# Designing an antibody against a DUF4754 domain-containing protein

The surface this antibody Fv covers is a largely helical face of a gammaproteobacterial DUF4754 domain-containing protein, where aromatic and aliphatic side chains lie among acidic ones. All structures and outcomes here are model predictions, untested by experiment.

Target: MDKEYKTLINKALERFYFRLSASGAHAERAARDSLTRAIRSLYDVAFYADDLDALNELSDLIWAAECGEHIEPYKLGNIA

Starting design: VH: EVQLQQSGTVLARPGASVKMSCEASGYTFTKYKMHWVKQRPGQGLEWIGAIYPPKGYSSYIQKFKGKAKLTAVTSTTSVYMELSSLTNEDSAVYYCTLKEFGKIDSYWGQGTLVTVSA VL: EIVLTQSPVTLSVTPGDSVSLSCRASRDIRALLHWFQQTSHESPRLLIKYANQLLSGIPSRFSGSGSGTDFTLSINSVETEDFGMYFCQQNVLYLQTFGGGTKLEIK

Computed backbone of the complex, before any changes:
Amino acid sequence: MDKEYKTLINKALERFYFRLSASGAHAERAARDSLTRAIRSLYDVAFYADDLDALNELSDLIWAAECGEHIEPYKLGNIA
Amino acid sequence: EVQLQQSGTVLARPGASVKMSCEASGYTFTKYKMHWVKQRPGQGLEWIGAIYPPKGYSSYIQKFKGKAKLTAVTSTTSVYMELSSLTNEDSAVYYCTLKEFGKIDSYWGQGTLVTVSA
Amino acid sequence: EIVLTQSPVTLSVTPGDSVSLSCRASRDIRALLHWFQQTSHESPRLLIKYANQLLSGIPSRFSGSGSGTDFTLSINSVETEDFGMYFCQQNVLYLQTFGGGTKLEIK
Repeated sequence: MDKEYKTLINKALERFYFRLSASGAHAERAARDSLTRAIRSLYDVAFYADDLDALNELSDLIWAAECGEHIEPYKLGNIA
Repeated sequence: EVQLQQSGTVLARPGASVKMSCEASGYTFTKYKMHWVKQRPGQGLEWIGAIYPPKGYSSYIQKFKGKAKLTAVTSTTSVYMELSSLTNEDSAVYYCTLKEFGKIDSYWGQGTLVTVSA
Repeated sequence: EIVLTQSPVTLSVTPGDSVSLSCRASRDIRALLHWFQQTSHESPRLLIKYANQLLSGIPSRFSGSGSGTDFTLSINSVETEDFGMYFCQQNVLYLQTFGGGTKLEIK
């Protein structure tokens, strides 16, 4: 998956965790919905671009976000 | 090397429950999702759901919500599937499959045959 | 929900024949279509990913084509070990569905 996707995912995660720390449990569902929508928007871009590797990885991230799994930020400059 | 060893054949009566296992080895059990697939004799494949072992998070297609329950035991690197309220429609071979994050390639267990008969 | 329709249900051929198996999706799935083979009583194995990418170790007589809604698996000069079931699978948005399968049998 290209570095551009990983950068945008990391930004969405940063916003998500900031909202949890700042607003607590009252904002968790809304913050999670926003995270899920951000990842889904990247999926739609990858779908239009026919980016098969991105589609497969982003689908796993969408499932993780919807299930409430912890998502580790990507280590940019050292792609796992 | 990755190996998925499933439990043996189950004979059950309608209305009962069964619990089958999938023991995993040859990889880091806590890094991957385990998927389950149903195959009725002579028929196609049907995805049931998946579990993420570290937290026990699972998801199912609508048809299997309330029918199947996935659990994981990290100390024995095993995933369990329980099928409840059995009917003849539940008679099938059930496979566990390991899917690496972001990939299509998967490793398959040998299958568990479940036979439900009155 | 994305429905995959495979045809024919059964295909009877003699070894050496060339065949094509069809999979049709109910909506545009781009190339997120994968082909599995299941011979004898073994677990399914992946033959082709992303409609046309042959996996390492799979004989070159297998090939795939298509995108969007119509997909084809082709076997050039069928061999005796090729008889069995063939399934297509899609994985748009982590939700997986399989086609009903095509049985390739000896005439």

Numbering runs sequentially along each chain.

## Heavy-chain Y52H, Y57M; light-chain Y50F, Y94N

Is this variant predicted to improve on the starting design? No, they are roughly equal, so the start remains the running best. In CDR-L3, N94 gives up tyrosine's contacts with target I62, W63 and E66. In CDR-H2, H52 gains a hydrogen bond to target E69, perhaps compensating.

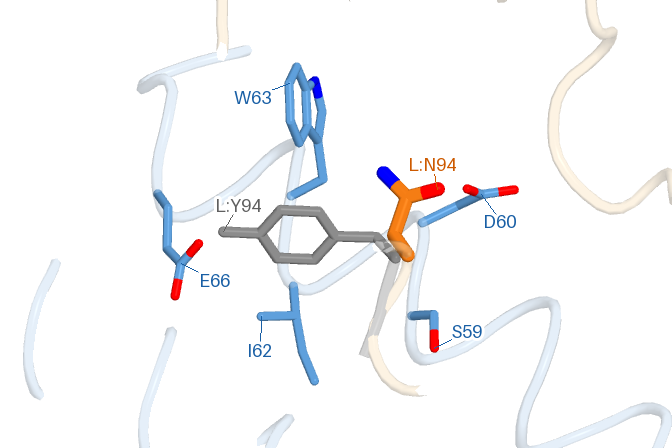
Light-chain Y94N near target I62, W63 and E66, with the old side chain gray, the new orange and the target blue. Only one of the repeated predictions is pictured each time, with dashes for its possible hydrogen bonds; the description keeps to bonds found in a majority of the models.

## Heavy-chain S58T, G102V; light-chain D28N

Is this version a better binder in the model? No, a far poorer one, with no reliable placement. The backbone of G102, in CDR-H3, had hydrogen-bonded to target N56 and D60; a branched valine may not fit there.

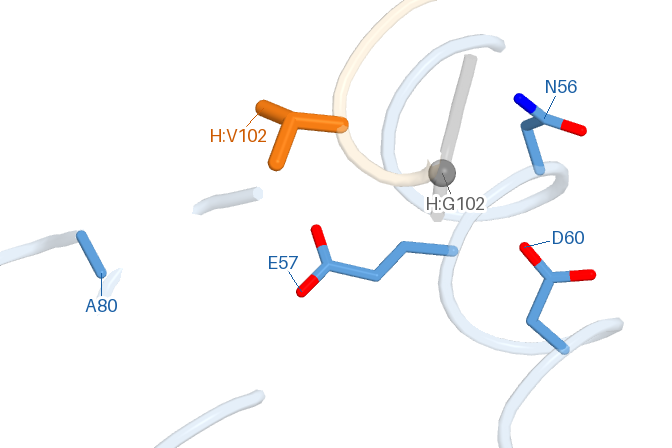
Heavy-chain G102V, overlaid on the earlier pose, near target N56 and D60.

## Heavy-chain K31N, S59R, I104V; light-chain Q96F

Do these substitutions bring stronger predicted binding? Yes, and they carry forward. Heavy-chain R59 trades serine's hydrogen bond to target W63 for a salt bridge with E66. The other sites have little or no target contact, though any could contribute indirectly.

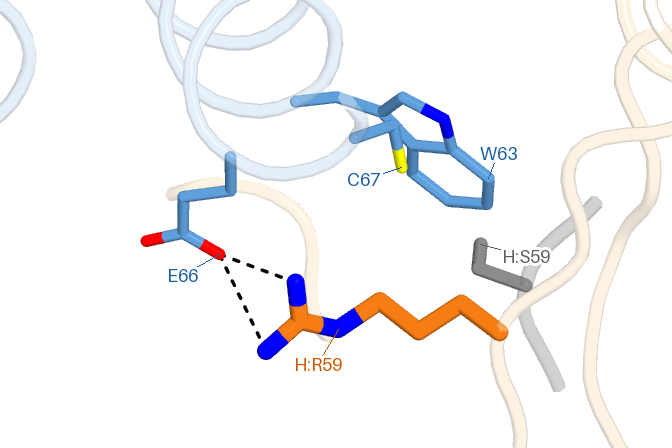
Heavy-chain S59R near target W63 and E66.

## Heavy-chain Y52K, Y57H, R59S

Would this variant bind any differently in the model? Yes, more strongly, and it becomes the running best. K52 reaches target W63 as well as E69, while H57 adds a hydrogen bond to E69. Basic and polar groups plausibly suit this acidic loop, and the salt bridge from heavy-chain R59 proves dispensable.

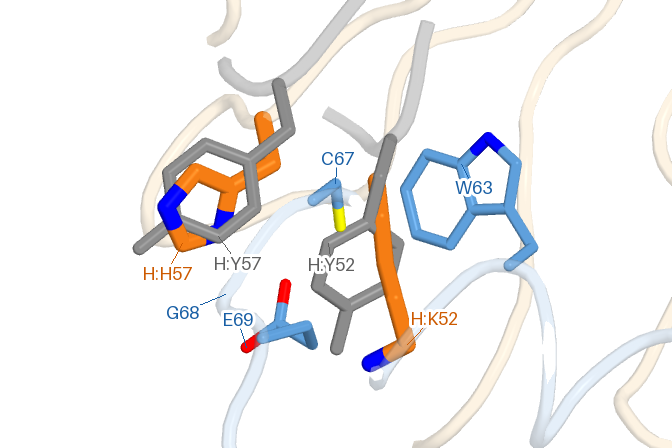
Heavy-chain Y57H and Y52K near target W63, C67 and E69.

## Heavy-chain S58P; light-chain Y50R, Y94R

Is an improvement predicted here? No, a large step backward, without a trustworthy pose. The tyrosines had rested against target L52 and against I62 and W63, nonpolar surfaces that arginine may cover poorly. Proline could also distort CDR-H2.

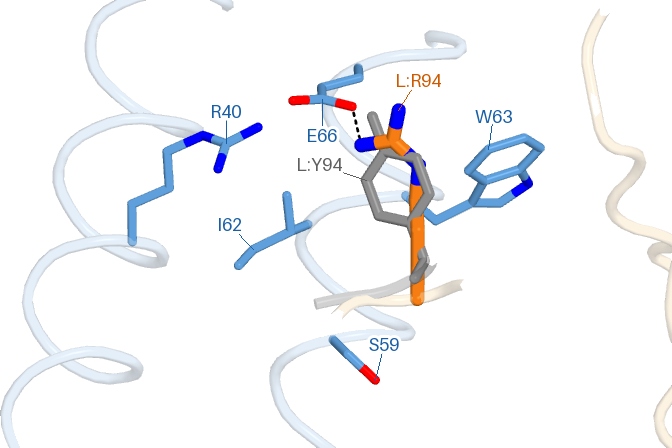
Light-chain Y94R near target I62, W63 and E66.

## Heavy-chain G102N; light-chain R30Y, L93F

Does the model make this the better binder? No, much the poorer, and it cannot settle on a pose. R30, in CDR-L1, had hydrogen-bonded to the backbone of target F47 and Y48 and formed a salt bridge with D50, which tyrosine cannot do. Losing the CDR-H3 glycine is another suspect.

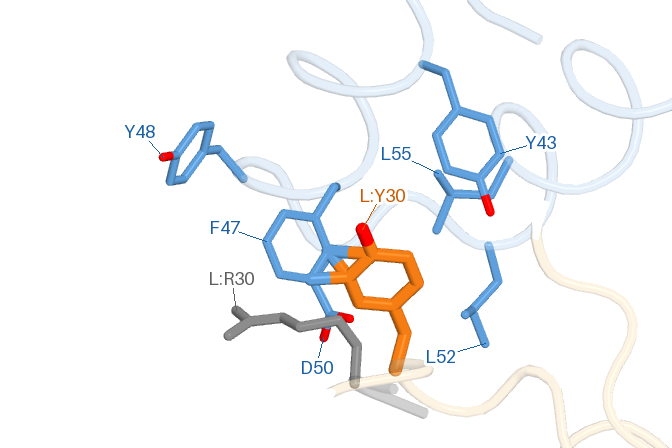
Light-chain R30Y near target F47, Y48 and D50.

## Heavy-chain K52H, F101H; light-chain L93W, Y94K

Does predicted binding strengthen? No, it weakens sharply, leaving the pose uncertain. F101 had lain against target E57, D60 and L61, and L93 against R40 and Y43. With Y94 and K52 also replaced, too much changes to blame one substitution.

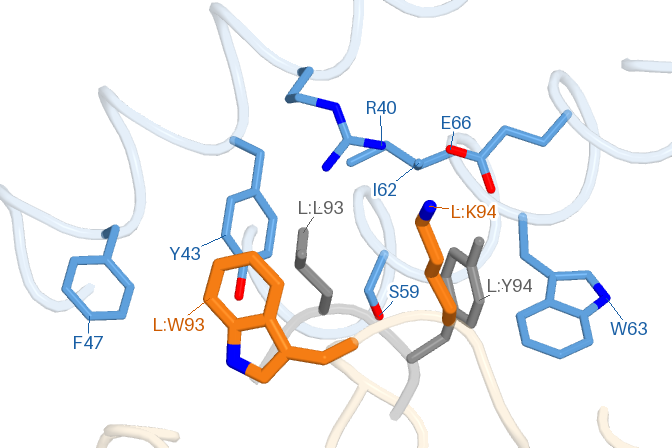
Light-chain L93W and Y94K near target Y43, I62 and W63.

## Heavy-chain K33S, H57F

Would this pair change modelled binding? Yes, it weakens. In CDR-H1, S33 still meets target W63 but loses lysine's salt bridge with D60. F57 covers target C67, G68 and E69 but cannot hydrogen-bond to E69. Extra packing apparently does not replace these polar links.

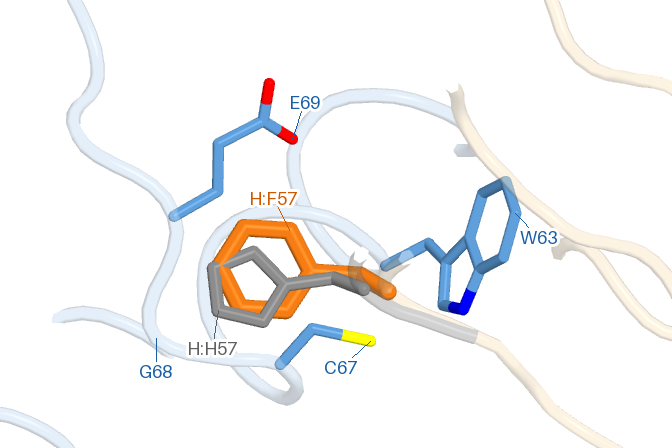
Heavy-chain H57F near target C67, G68 and E69.

## Heavy-chain K52I, K99I; light-chain Y50F, Y94R

Is this set predicted to beat the running best? No, it falls far behind. R94 forms a salt bridge with target E66 but leaves I62. I52 loses target E69, F50 loses the hydrogen bond to target N56, and CDR-H3 lets go of target D60 and L61. One new charge pair seems insufficient compensation.

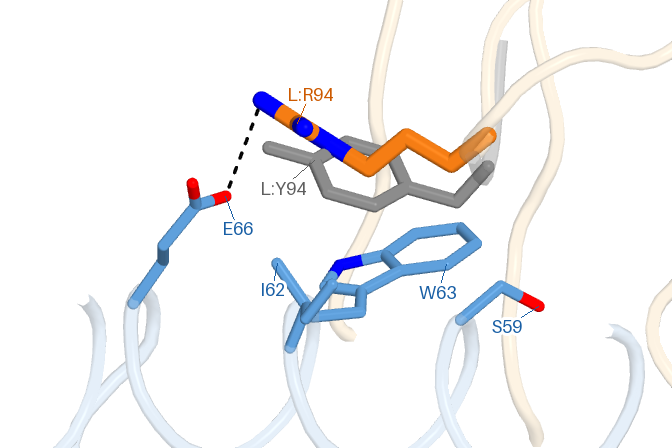
Light-chain Y94R near target I62, W63 and E66.

## Heavy-chain K52Y, H57Y, V104I

Does restoring these starting residues give a better predicted binder? No, a far poorer one. Y52 loses contact with target E69 and Y57 makes no hydrogen bond to it, while I104 only grazes target N56. This suggests that engaging E69 matters.

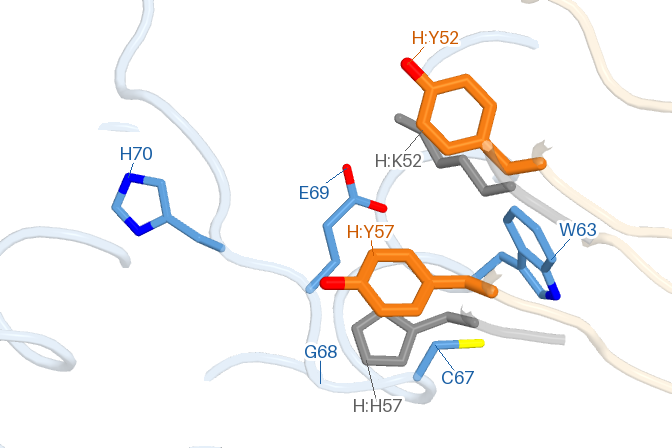
Heavy-chain H57Y and K52Y near target W63 and E69.

## Heavy-chain K52Y; light-chain Y94G

Is stronger binding expected from this pair? No, much weaker. Y52 keeps contact with target W63 and E69, though without lysine's charge, and heavy-chain H57 leaves E69. Glycine abandons target I62, W63 and E66. Either substitution could be responsible.

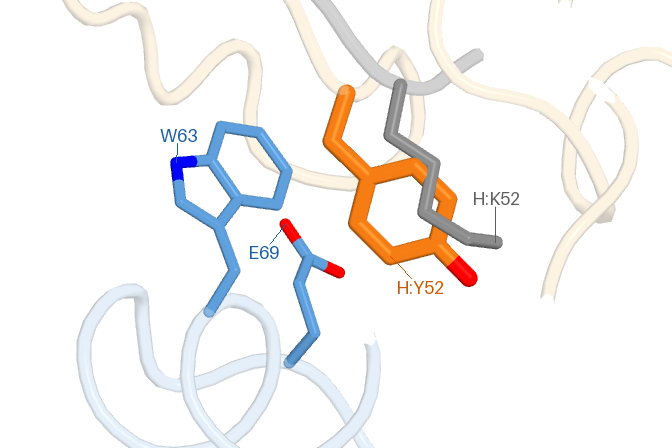
Heavy-chain K52Y near target W63 and E69.

## Light-chain L93A, Y94L

Would these CDR-L3 substitutions alter predicted binding? Yes, for the worse. A93 only brushes target Y43, and leucine's backbone hydrogen bonds disappear. L94 keeps target I62 but loses W63 and E66. The smaller side chains probably leave this patch underfilled.

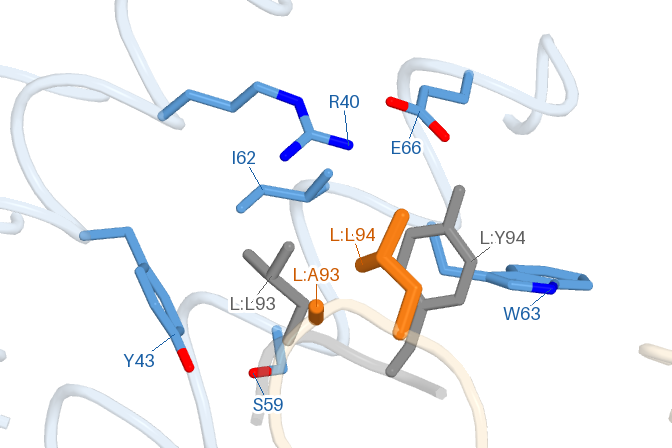
Light-chain Y94L and L93A near target Y43, I62, W63 and E66.

## Heavy-chain H57Y, S59G; light-chain I29W, L93F

Does the model see an improvement? No, a rough tie, so the running best stays. F93 spreads across target R40, Y43, S59 and I62. That may offset the hydrogen bonds lost from heavy-chain positions 57 and 59 to target E69 and W63.

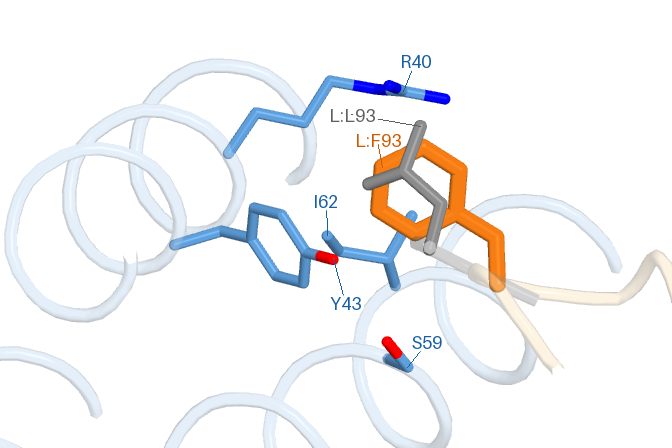
Light-chain L93F near target R40, Y43, S59 and I62.

## Heavy-chain F101V, G102K; light-chain L93T, Y94F

Is this version expected to be the better binder? No, it is far poorer, with no dependable pose. V101 and T93 offer less packing surface, and F94 lacks the hydroxyl for target E66. K102 may crowd the backbone's approach to target D60.

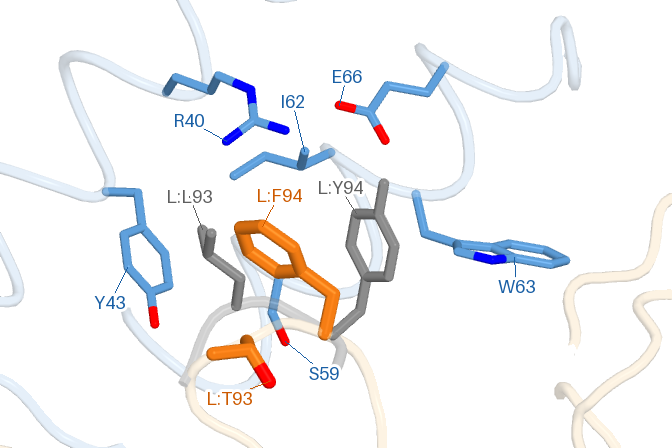
Light-chain Y94F and L93T near target Y43, W63 and E66.

## Heavy-chain S58A; light-chain L32D, L93P

Does modelled binding grow stronger? No, it drops steeply. D32 forfeits leucine's contacts with target F47 and L55, and an acid probably suits that nonpolar patch badly. P93, which has no backbone NH, loses the hydrogen bonds to target Y43 and S59.

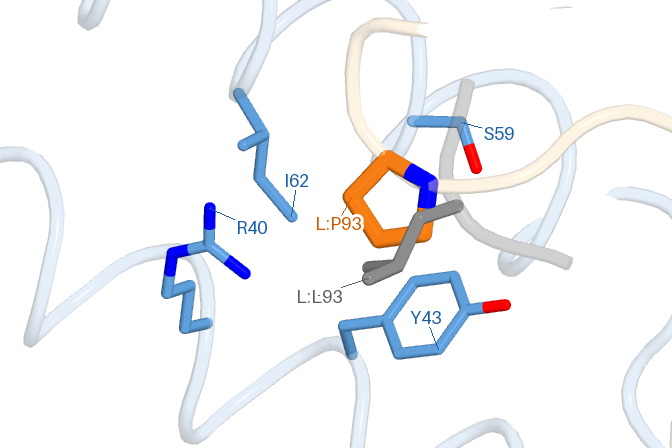
Light-chain L93P near target Y43, S59 and I62.

## Heavy-chain D105E; light-chain V92I

Would this pair bind differently in the prediction? Yes, more strongly, and both carry forward. The contacts offer no clear reason: E105 has no persistent target contact, and I92 only skims target Y43 and F47. Elsewhere, heavy-chain G102 regains its hydrogen bond to target N56, while light-chain R30 loses target Y48 and D50.

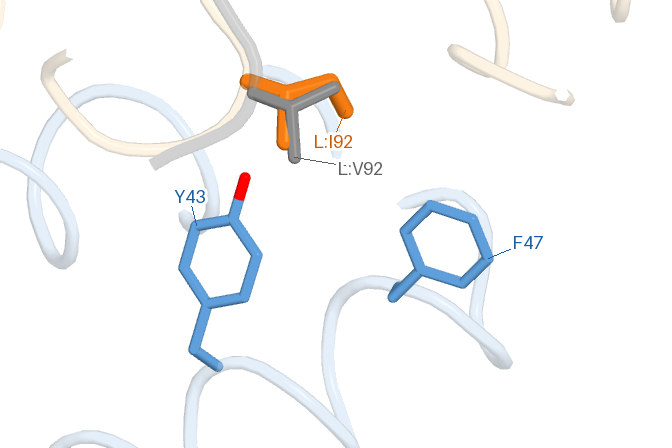
Light-chain V92I near target Y43 and F47.

## Heavy-chain K52V, S58F

Is this variant a predicted improvement? No, a large setback. V52 still touches target W63 and E69 but cannot keep the salt bridge that K52 now makes with E69. F58 meets target C67, while heavy-chain H57 loses both C67 and E69, perhaps displaced by its bulky neighbour.

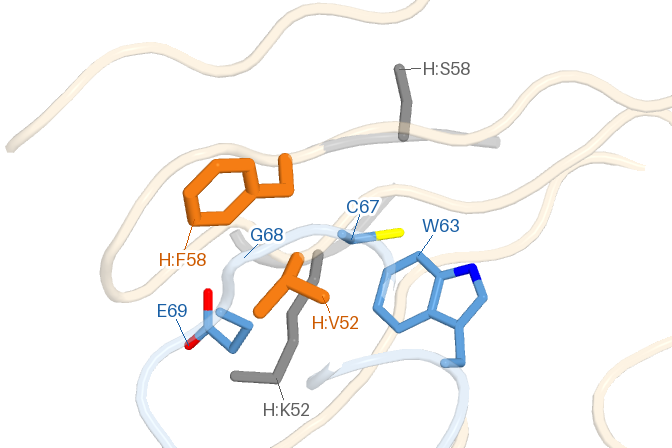
Heavy-chain K52V and S58F near target W63, C67 and E69.

## What this target wants

The best design comes from round 16 and is predicted to bind far better than the start. It carries heavy-chain K31N, Y52K, Y57H, I104V and D105E with light-chain V92I and Q96F.

Final design: VH: EVQLQQSGTVLARPGASVKMSCEASGYTFTNYKMHWVKQRPGQGLEWIGAIKPPKGHSSYIQKFKGKAKLTAVTSTTSVYMELSSLTNEDSAVYYCTLKEFGKVESYWGQGTLVTVSA VL: EIVLTQSPVTLSVTPGDSVSLSCRASRDIRALLHWFQQTSHESPRLLIKYANQLLSGIPSRFSGSGSGTDFTLSINSVETEDFGMYFCQQNILYLFTFGGGTKLEIK

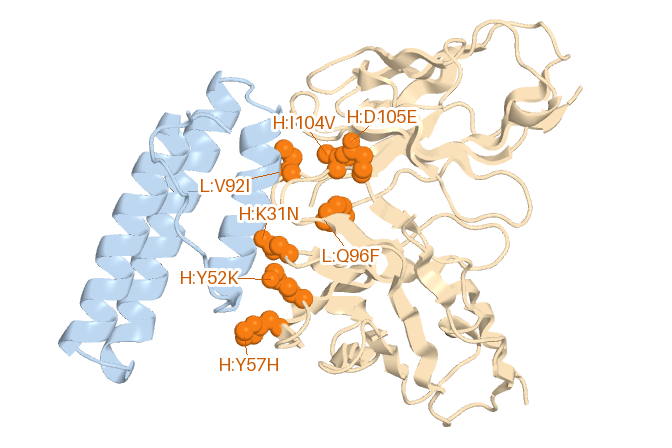
The final complex, target pale blue and binder pale orange, with changed side chains as orange spheres.

Since substitutions came in groups, each preference is an inference. In the heavy chain, the predictions favor basic or hydrogen-bonding side chains facing the target's acids: K33 for D60, and K52 and H57 for E69. They also favor keeping F101 against target L61, and G102, whose backbone reaches target N56 and D60.

In the light chain, they favor R30 beside target F47, L32 and Y50 on the patch around target L52 and L55, and leucine or perhaps phenylalanine at 93 against target Y43. Y94 combines a ring for target I62 and W63 with a hydroxyl for E66; every variant replacing it fares worse, apart from one tie with asparagine.

The predictions argue against adding a side chain at heavy-chain 102, removing the charge at heavy-chain 52, shrinking the CDR-L3 pair at 93 and 94, or placing new charges against the target's nonpolar patches.